Student: Which surface does this nanobody cover on its target, a RinA-family phage transcriptional activator from Eubacteriaceae?

Target: MTLQELEQLPKRRERIENLKDQLEEIRARTLISSRPRLDNVQGGFRSDKTGDTATKCADISKMLNDEINEYAKAYKEILTYLDKCRDKGLIDYDFYLLAFGRFIRCNTWNDIGQWLGKNRSSCHKRFKRDLHNIITD

Starting binder: QVQLVESGGGLVQPGGSLRLSCAASRSSLSDYISGWYRQAPGKERESVASHLVNDKILYADSVKGRFTISRDNAKNTVYLQMNSLKPEDTAVYYCTTGPYTTRSISWGQGTQVTVSS

Tutor: It covers a mostly helical surface, where the target's aromatic Y75, Y93, Y96, F100 and W115 lie among charged D83, R86, R105 and D111. All three CDRs and part of the framework make contact. Every structure and binding outcome here is predicted rather than measured. Numbering runs sequentially along each chain, without an antibody scheme.

Student: Taking the best design so far as the parent each time, which direction does binding move with the binder mutations L58→Y/I105→Q?

Tutor: Sharply downward, by prediction. In the parent, CDR2's L58 rests against target Y93 and Y96, and CDR3's I105 against target W115. The variant cannot be placed reliably. Tyrosine may crowd the first site, or polar glutamine may suit the second poorly.

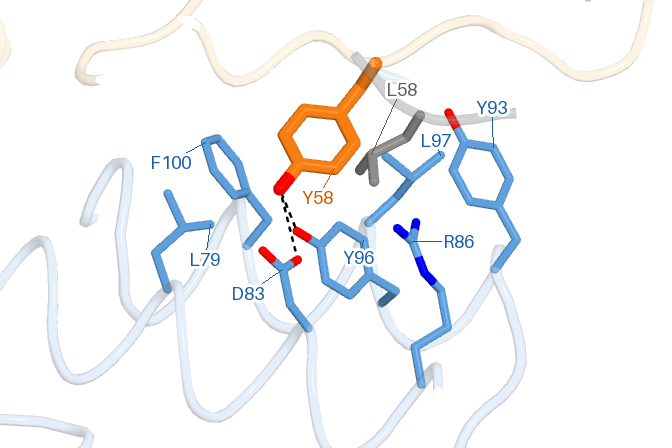
L58→Y near target Y93 and Y96, with the old side chain gray, the new one orange and target residues blue. The close-ups each come from a single predicted structure, whose polar contacts are dashed; some don't hold up in repeat predictions, and the text doesn't count them.

Student: What consequence does I33→P/N54→Y have?

Tutor: Predicted binding becomes weaker. I33 in CDR1 lies against target R105 and W115, while N54 in CDR2 only grazes target Y75. No dependable arrangement emerges afterward. Proline might distort CDR1, though the bulky tyrosine could also be responsible.

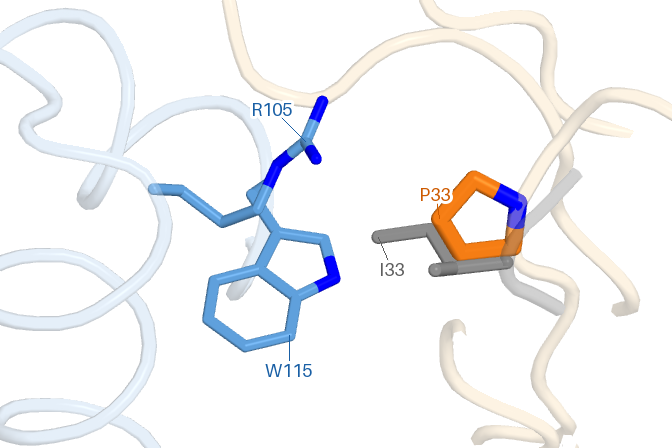
I33→P beside target R105 and W115.

Student: Could I33→K/Y100→I cost the binder some grip?

Tutor: Yes, the modelled grip loosens greatly. CDR3's Y100 contacts target Y75, F100, I104 and R105, and hydrogen-bonds to the I104 backbone. The new contacts are uncertain, but isoleucine has less reach, and lysine at 33 would bring positive charge beside target R105.

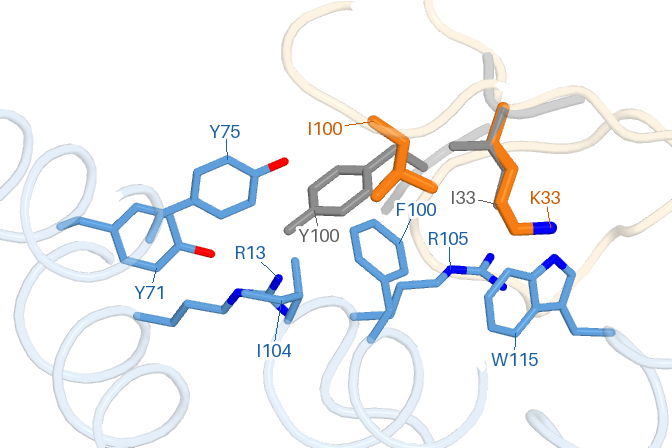
I33→K/Y100→I laid onto the parent's pose, near target Y75, F100, R105 and W115.

Student: Can you tell me whether S50→G/Y59→W/R103→I damages the interface?

Tutor: Yes, binding is expected to suffer badly. In CDR2, S50 hydrogen-bonds to target Y93, and Y59's backbone to target R86. CDR3's R103 forms a salt bridge with target D111. The variant removes a hydroxyl and a charge while adding bulk at 59, and without a trustworthy structure the cause stays open.

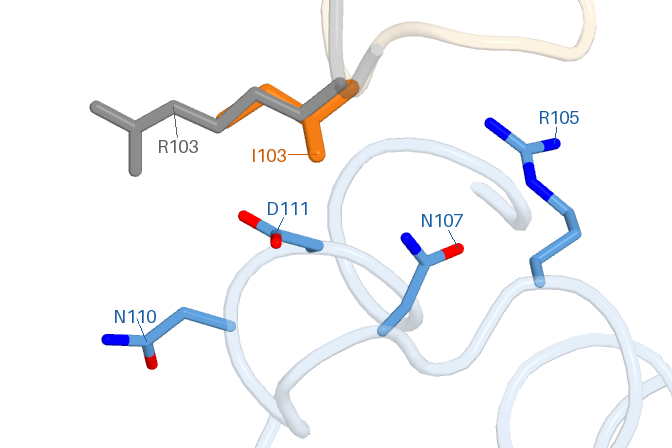
R103→I near target R105, N107 and D111.

Student: Does K56→R/T101→W raise, lower or preserve binding?

Tutor: It raises predicted binding, and this variant becomes the parent. In CDR2, arginine keeps lysine's salt bridge to target D83 and also lies against target L79 and D83, perhaps because its broad, flat end offers more surface. CDR3's T101 has no steady contact, whereas tryptophan brushes target R13 and R105. Elsewhere, binder V53 gains contact with target F100, and binder L58 with target R86, which loses its salt bridge to binder D61. Either mutation could account for the gain.

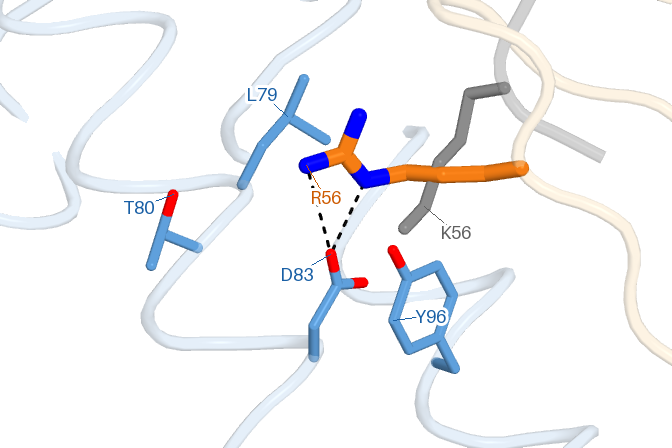
K56→R beside target L79 and D83.

Student: Which way does binding move with Y59→R/I105→L?

Tutor: Downward, in the prediction. Binder position 59 only skims target Y93 with either side chain. Leucine at 105 keeps isoleucine's contact with target W115 and adds target R105, so the contacts do not explain the decline.

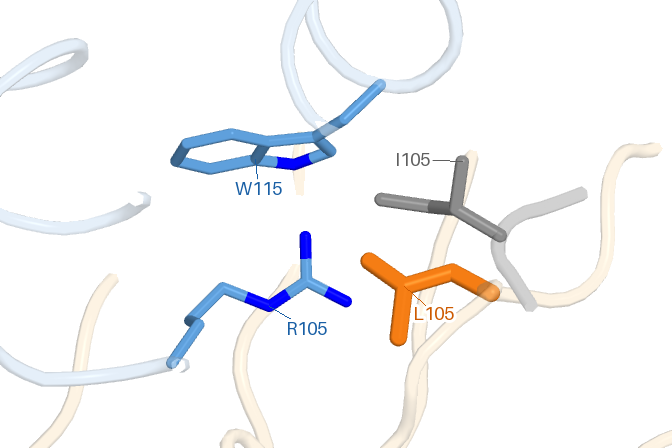
I105→L beside target R105 and W115.

Student: What does P99→Y/Y100→N do to binding?

Tutor: Predicted binding is about unchanged, and the parent stays. In CDR3, position 99 goes from grazing target R105 to a backbone hydrogen bond with it. Asparagine at 100 gives up packing against target I104, hydrogen-bonds to target Y75 and keeps the backbone bond to target R105. Framework R45 also gains a backbone bond to target K118. The ring at 100 seems dispensable in this combination.

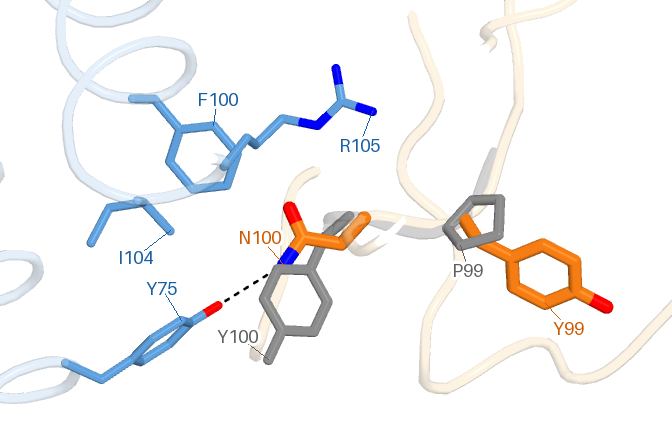
P99→Y/Y100→N near target Y75, I104 and R105.

Student: Could N54→V/R56→N loosen the binder's hold?

Tutor: Yes, the computed hold loosens a great deal. Binder N54 only brushes target Y75 and L79, but R56 supplies packing and the salt bridge to target D83. Short, neutral asparagine cannot form that bridge. This is a plausible cause, although the variant's placement is unresolved and valine may contribute.

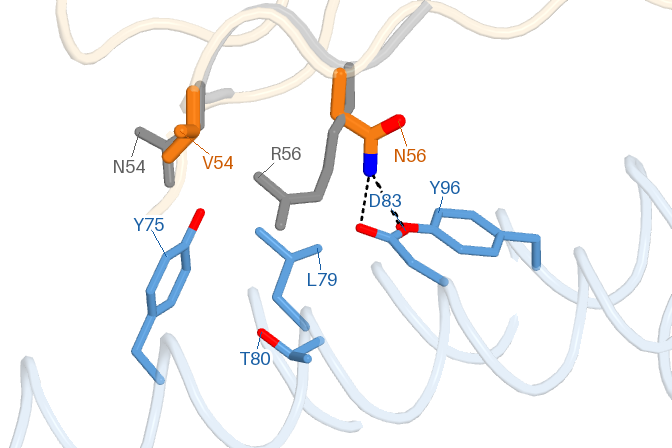
N54→V/R56→N near target Y75, L79 and D83.

Student: Does G98→P/I105→V damage the interface?

Tutor: No, it is predicted to benefit binding, and both mutations carry forward. CDR3's G98 has no steady contact, while proline lightly touches target R105 and W115. Valine retains isoleucine's contact with target W115. Binder R45 gains a backbone bond to target K118 and binder S50 settles against target Y93, while binder Y100 leaves target I104. Proline may stiffen the loop helpfully, but its effect cannot be separated from valine's.

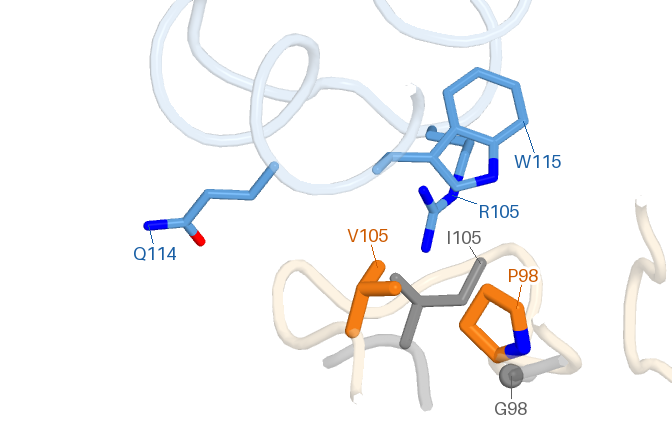
G98→P/I105→V near target R105, Q114 and W115.

Student: Tell me whether I33→V/L52→P/P98→V raises, lowers or preserves binding.

Tutor: It lowers predicted binding steeply. Binder I33 now touches target F100, R105 and W115, and CDR2's L52 nestles against target Y96, L97 and F100. No convincing complex emerges for the variant. Shortening both side chains could strip hydrophobic contact, and adding proline at 52 while removing it at 98 could reshape both loops.

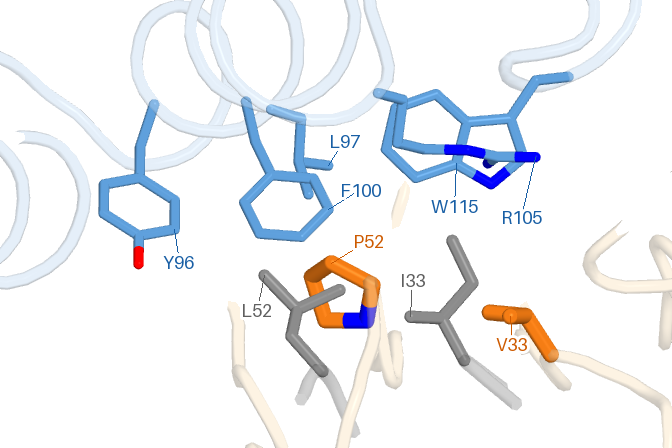
I33→V/L52→P near target Y96, F100 and W115.

Student: In which direction does V53→L/V105→L take binding?

Tutor: Far downward, as modelled. CDR2's V53 sits against target Y75 and F100, and binder V105 against target W115. Leucine is also hydrophobic, but longer and differently branched, so shape may matter, though its contacts here are unknown. Both variants with leucine at 105 fare worse, but neither isolates it.

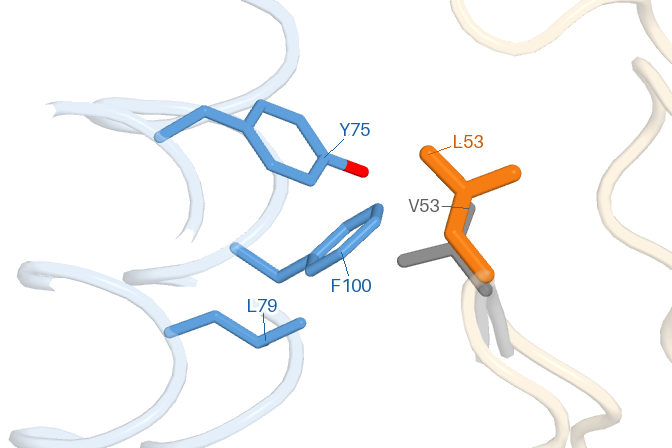
V53→L near target Y75, L79 and F100.

Student: What is the consequence of V53→A/R56→F?

Tutor: Expected binding becomes much weaker. Alanine would offer target Y75 and F100 less surface than valine does, and phenylalanine cannot replace arginine's salt bridge to target D83. These are inferences from the parent, since the variant has no reliable fit.

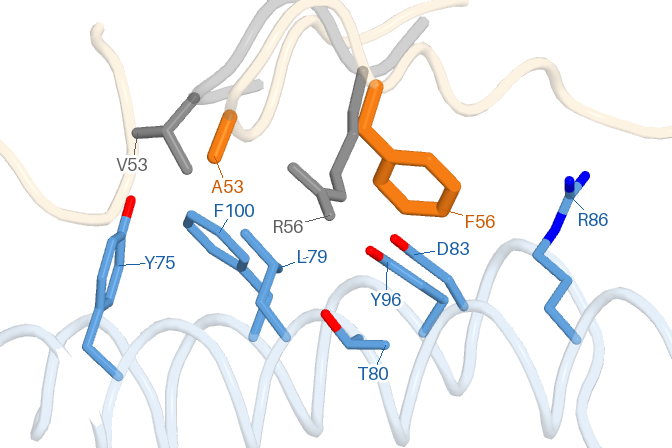
V53→A/R56→F laid onto the parent's pose, near target Y75, D83 and F100.

Student: Might I33→S/Y100→F/T102→G cost some grip?

Tutor: Yes, the predicted grip loosens severely, leaving the geometry uncertain. Serine would remove much of I33's hydrophobic surface. Binder Y100 leans on target Y75, and both it and CDR3's T102 bond to target R105 through their backbones. Those bonds could survive substitution, but glycine may make the loop too flexible to hold them.

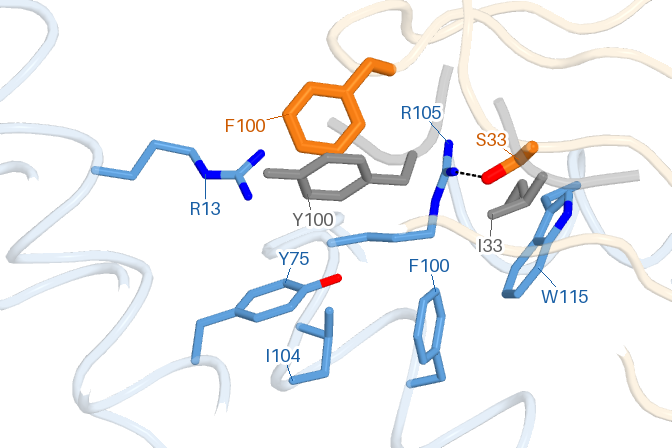
I33→S/Y100→F near target Y75, R105 and W115.

Student: Would L52→M/L58→A harm the interface?

Tutor: Yes, computed binding suffers heavily. Both binder leucines touch target Y96, with L52 also reaching target L97 and F100, and L58 target R86 and Y93. The variant's contacts cannot be read. Alanine could leave a gap, and flexible methionine may fit less snugly than leucine.

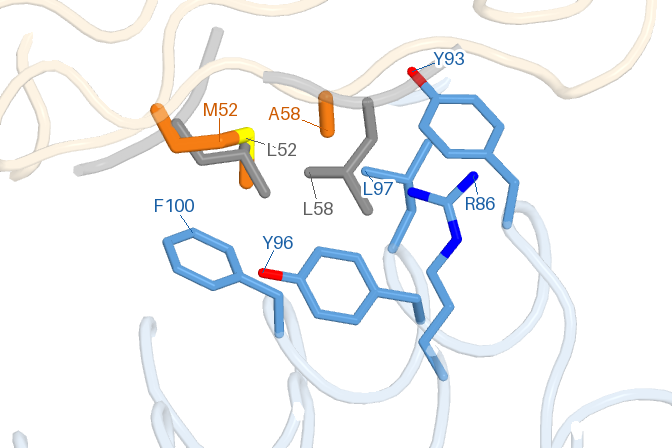
L52→M/L58→A near target Y93, Y96 and F100.

Student: Is binding raised, lowered or preserved by S50→T/L58→R?

Tutor: Greatly lowered, by prediction, with no clear binding arrangement. Binder S50 both hydrogen-bonds to and presses against target Y93, perhaps leaving little room for threonine's methyl group. Arginine at 58 would replace a hydrophobic contact with positive charge beside target R86.

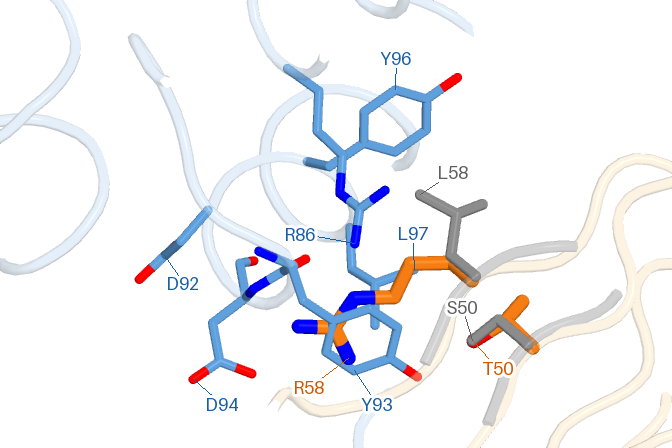
S50→T/L58→R laid onto the parent's pose, near target R86, Y93 and Y96.

Student: Where does binding go with S28→N/Y100→K/R103→P?

Tutor: Upward, in the prediction, making this the parent. CDR1's position 28 has no steady contact before or after. Lysine at 100 keeps the backbone bond to target R105 but loses tyrosine's contact with target Y75, which binder W101 now takes up. Proline at 103 still touches target D111, without the salt bridge. Binder Y59 gains a backbone bond to target R86, and binder V105 reaches target Q114, while binder I33, S50 and L52 lose packing against target F100, Y93 and L97, respectively. CDR3 may adopt a more favorable shape, though no single mutation can take the credit.

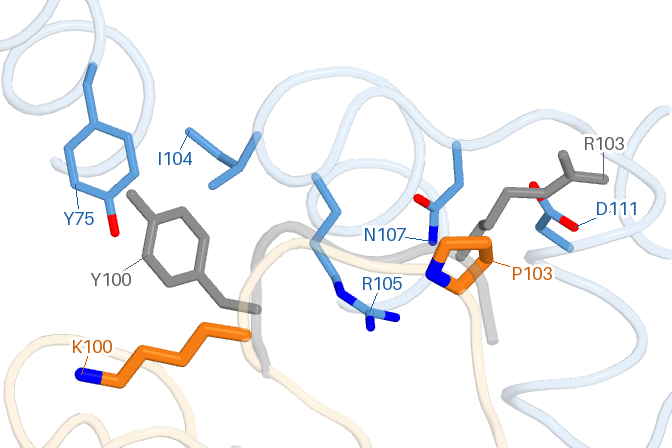
Y100→K/R103→P near target Y75, R105 and D111.

Student: What effect does I33→D/L52→V/T102→Y have?

Tutor: Modelled binding becomes far weaker, and the variant cannot be positioned with confidence. Aspartate might pair with target R105, but would replace I33's hydrophobic contact with target W115. Valine may fall short of target Y96 and F100, which L52 reaches, and tyrosine could disturb position 102's backbone bond to target R105.

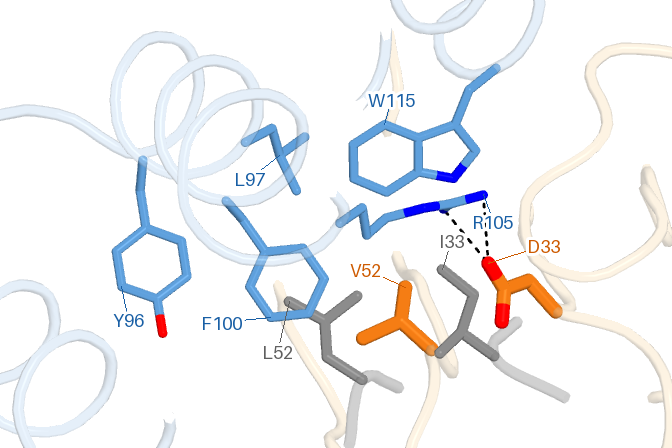
I33→D/L52→V near target Y96, F100, R105 and W115.

Student: Which design comes out best overall?

Tutor: The one carrying S28→N/K56→R/G98→P/Y100→K/T101→W/R103→P/I105→V. It is predicted to bind far better than the start, with moderate confidence in its interface.

Final binder: QVQLVESGGGLVQPGGSLRLSCAASRSNLSDYISGWYRQAPGKERESVASHLVNDRILYADSVKGRFTISRDNAKNTVYLQMNSLKPEDTAVYYCTTPPKWTPSVSWGQGTQVTVSS

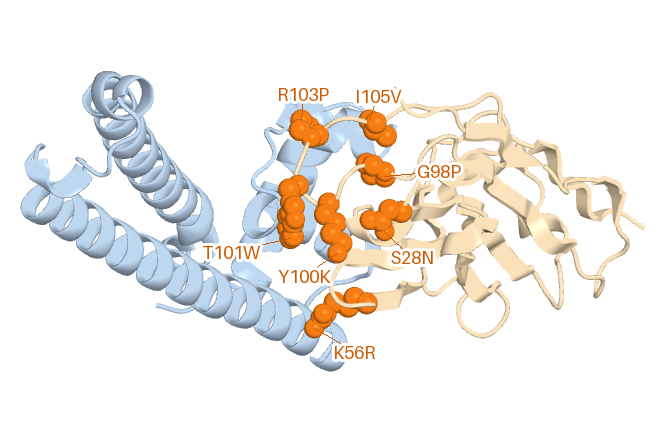
The final complex, with the target pale blue, the binder pale orange and side chains that differ from the start as orange spheres.

Student: What does this target want from a binder?

Tutor: The predictions favor aliphatic side chains against its aromatic surface: binder I33 and V105 on target W115, and binder L52, V53 and L58 across target Y93, Y96 and F100. They also favor arginine at 56 for target D83, and a small serine at 50 for target Y93. The framework contributes too, with S47, A49 and A60 at target Y93, and Y37 and W107 along target Q114 to G117, though no variant tests those positions.

In CDR3, the favored design holds target R105 through the backbone at 99, 100 and 102, sets W101 against target Y75, and has prolines at 98 and 103. Neither the ring at 100 nor the salt bridge from 103 appears essential.

The predictions argue against polar or smaller residues at 33, reshaping the hydrophobic side chains at 52, 53 and 58, removing the positive charge at 56, and leucine or glutamine at 105. Since every variant combines mutations, each of these preferences remains an inference.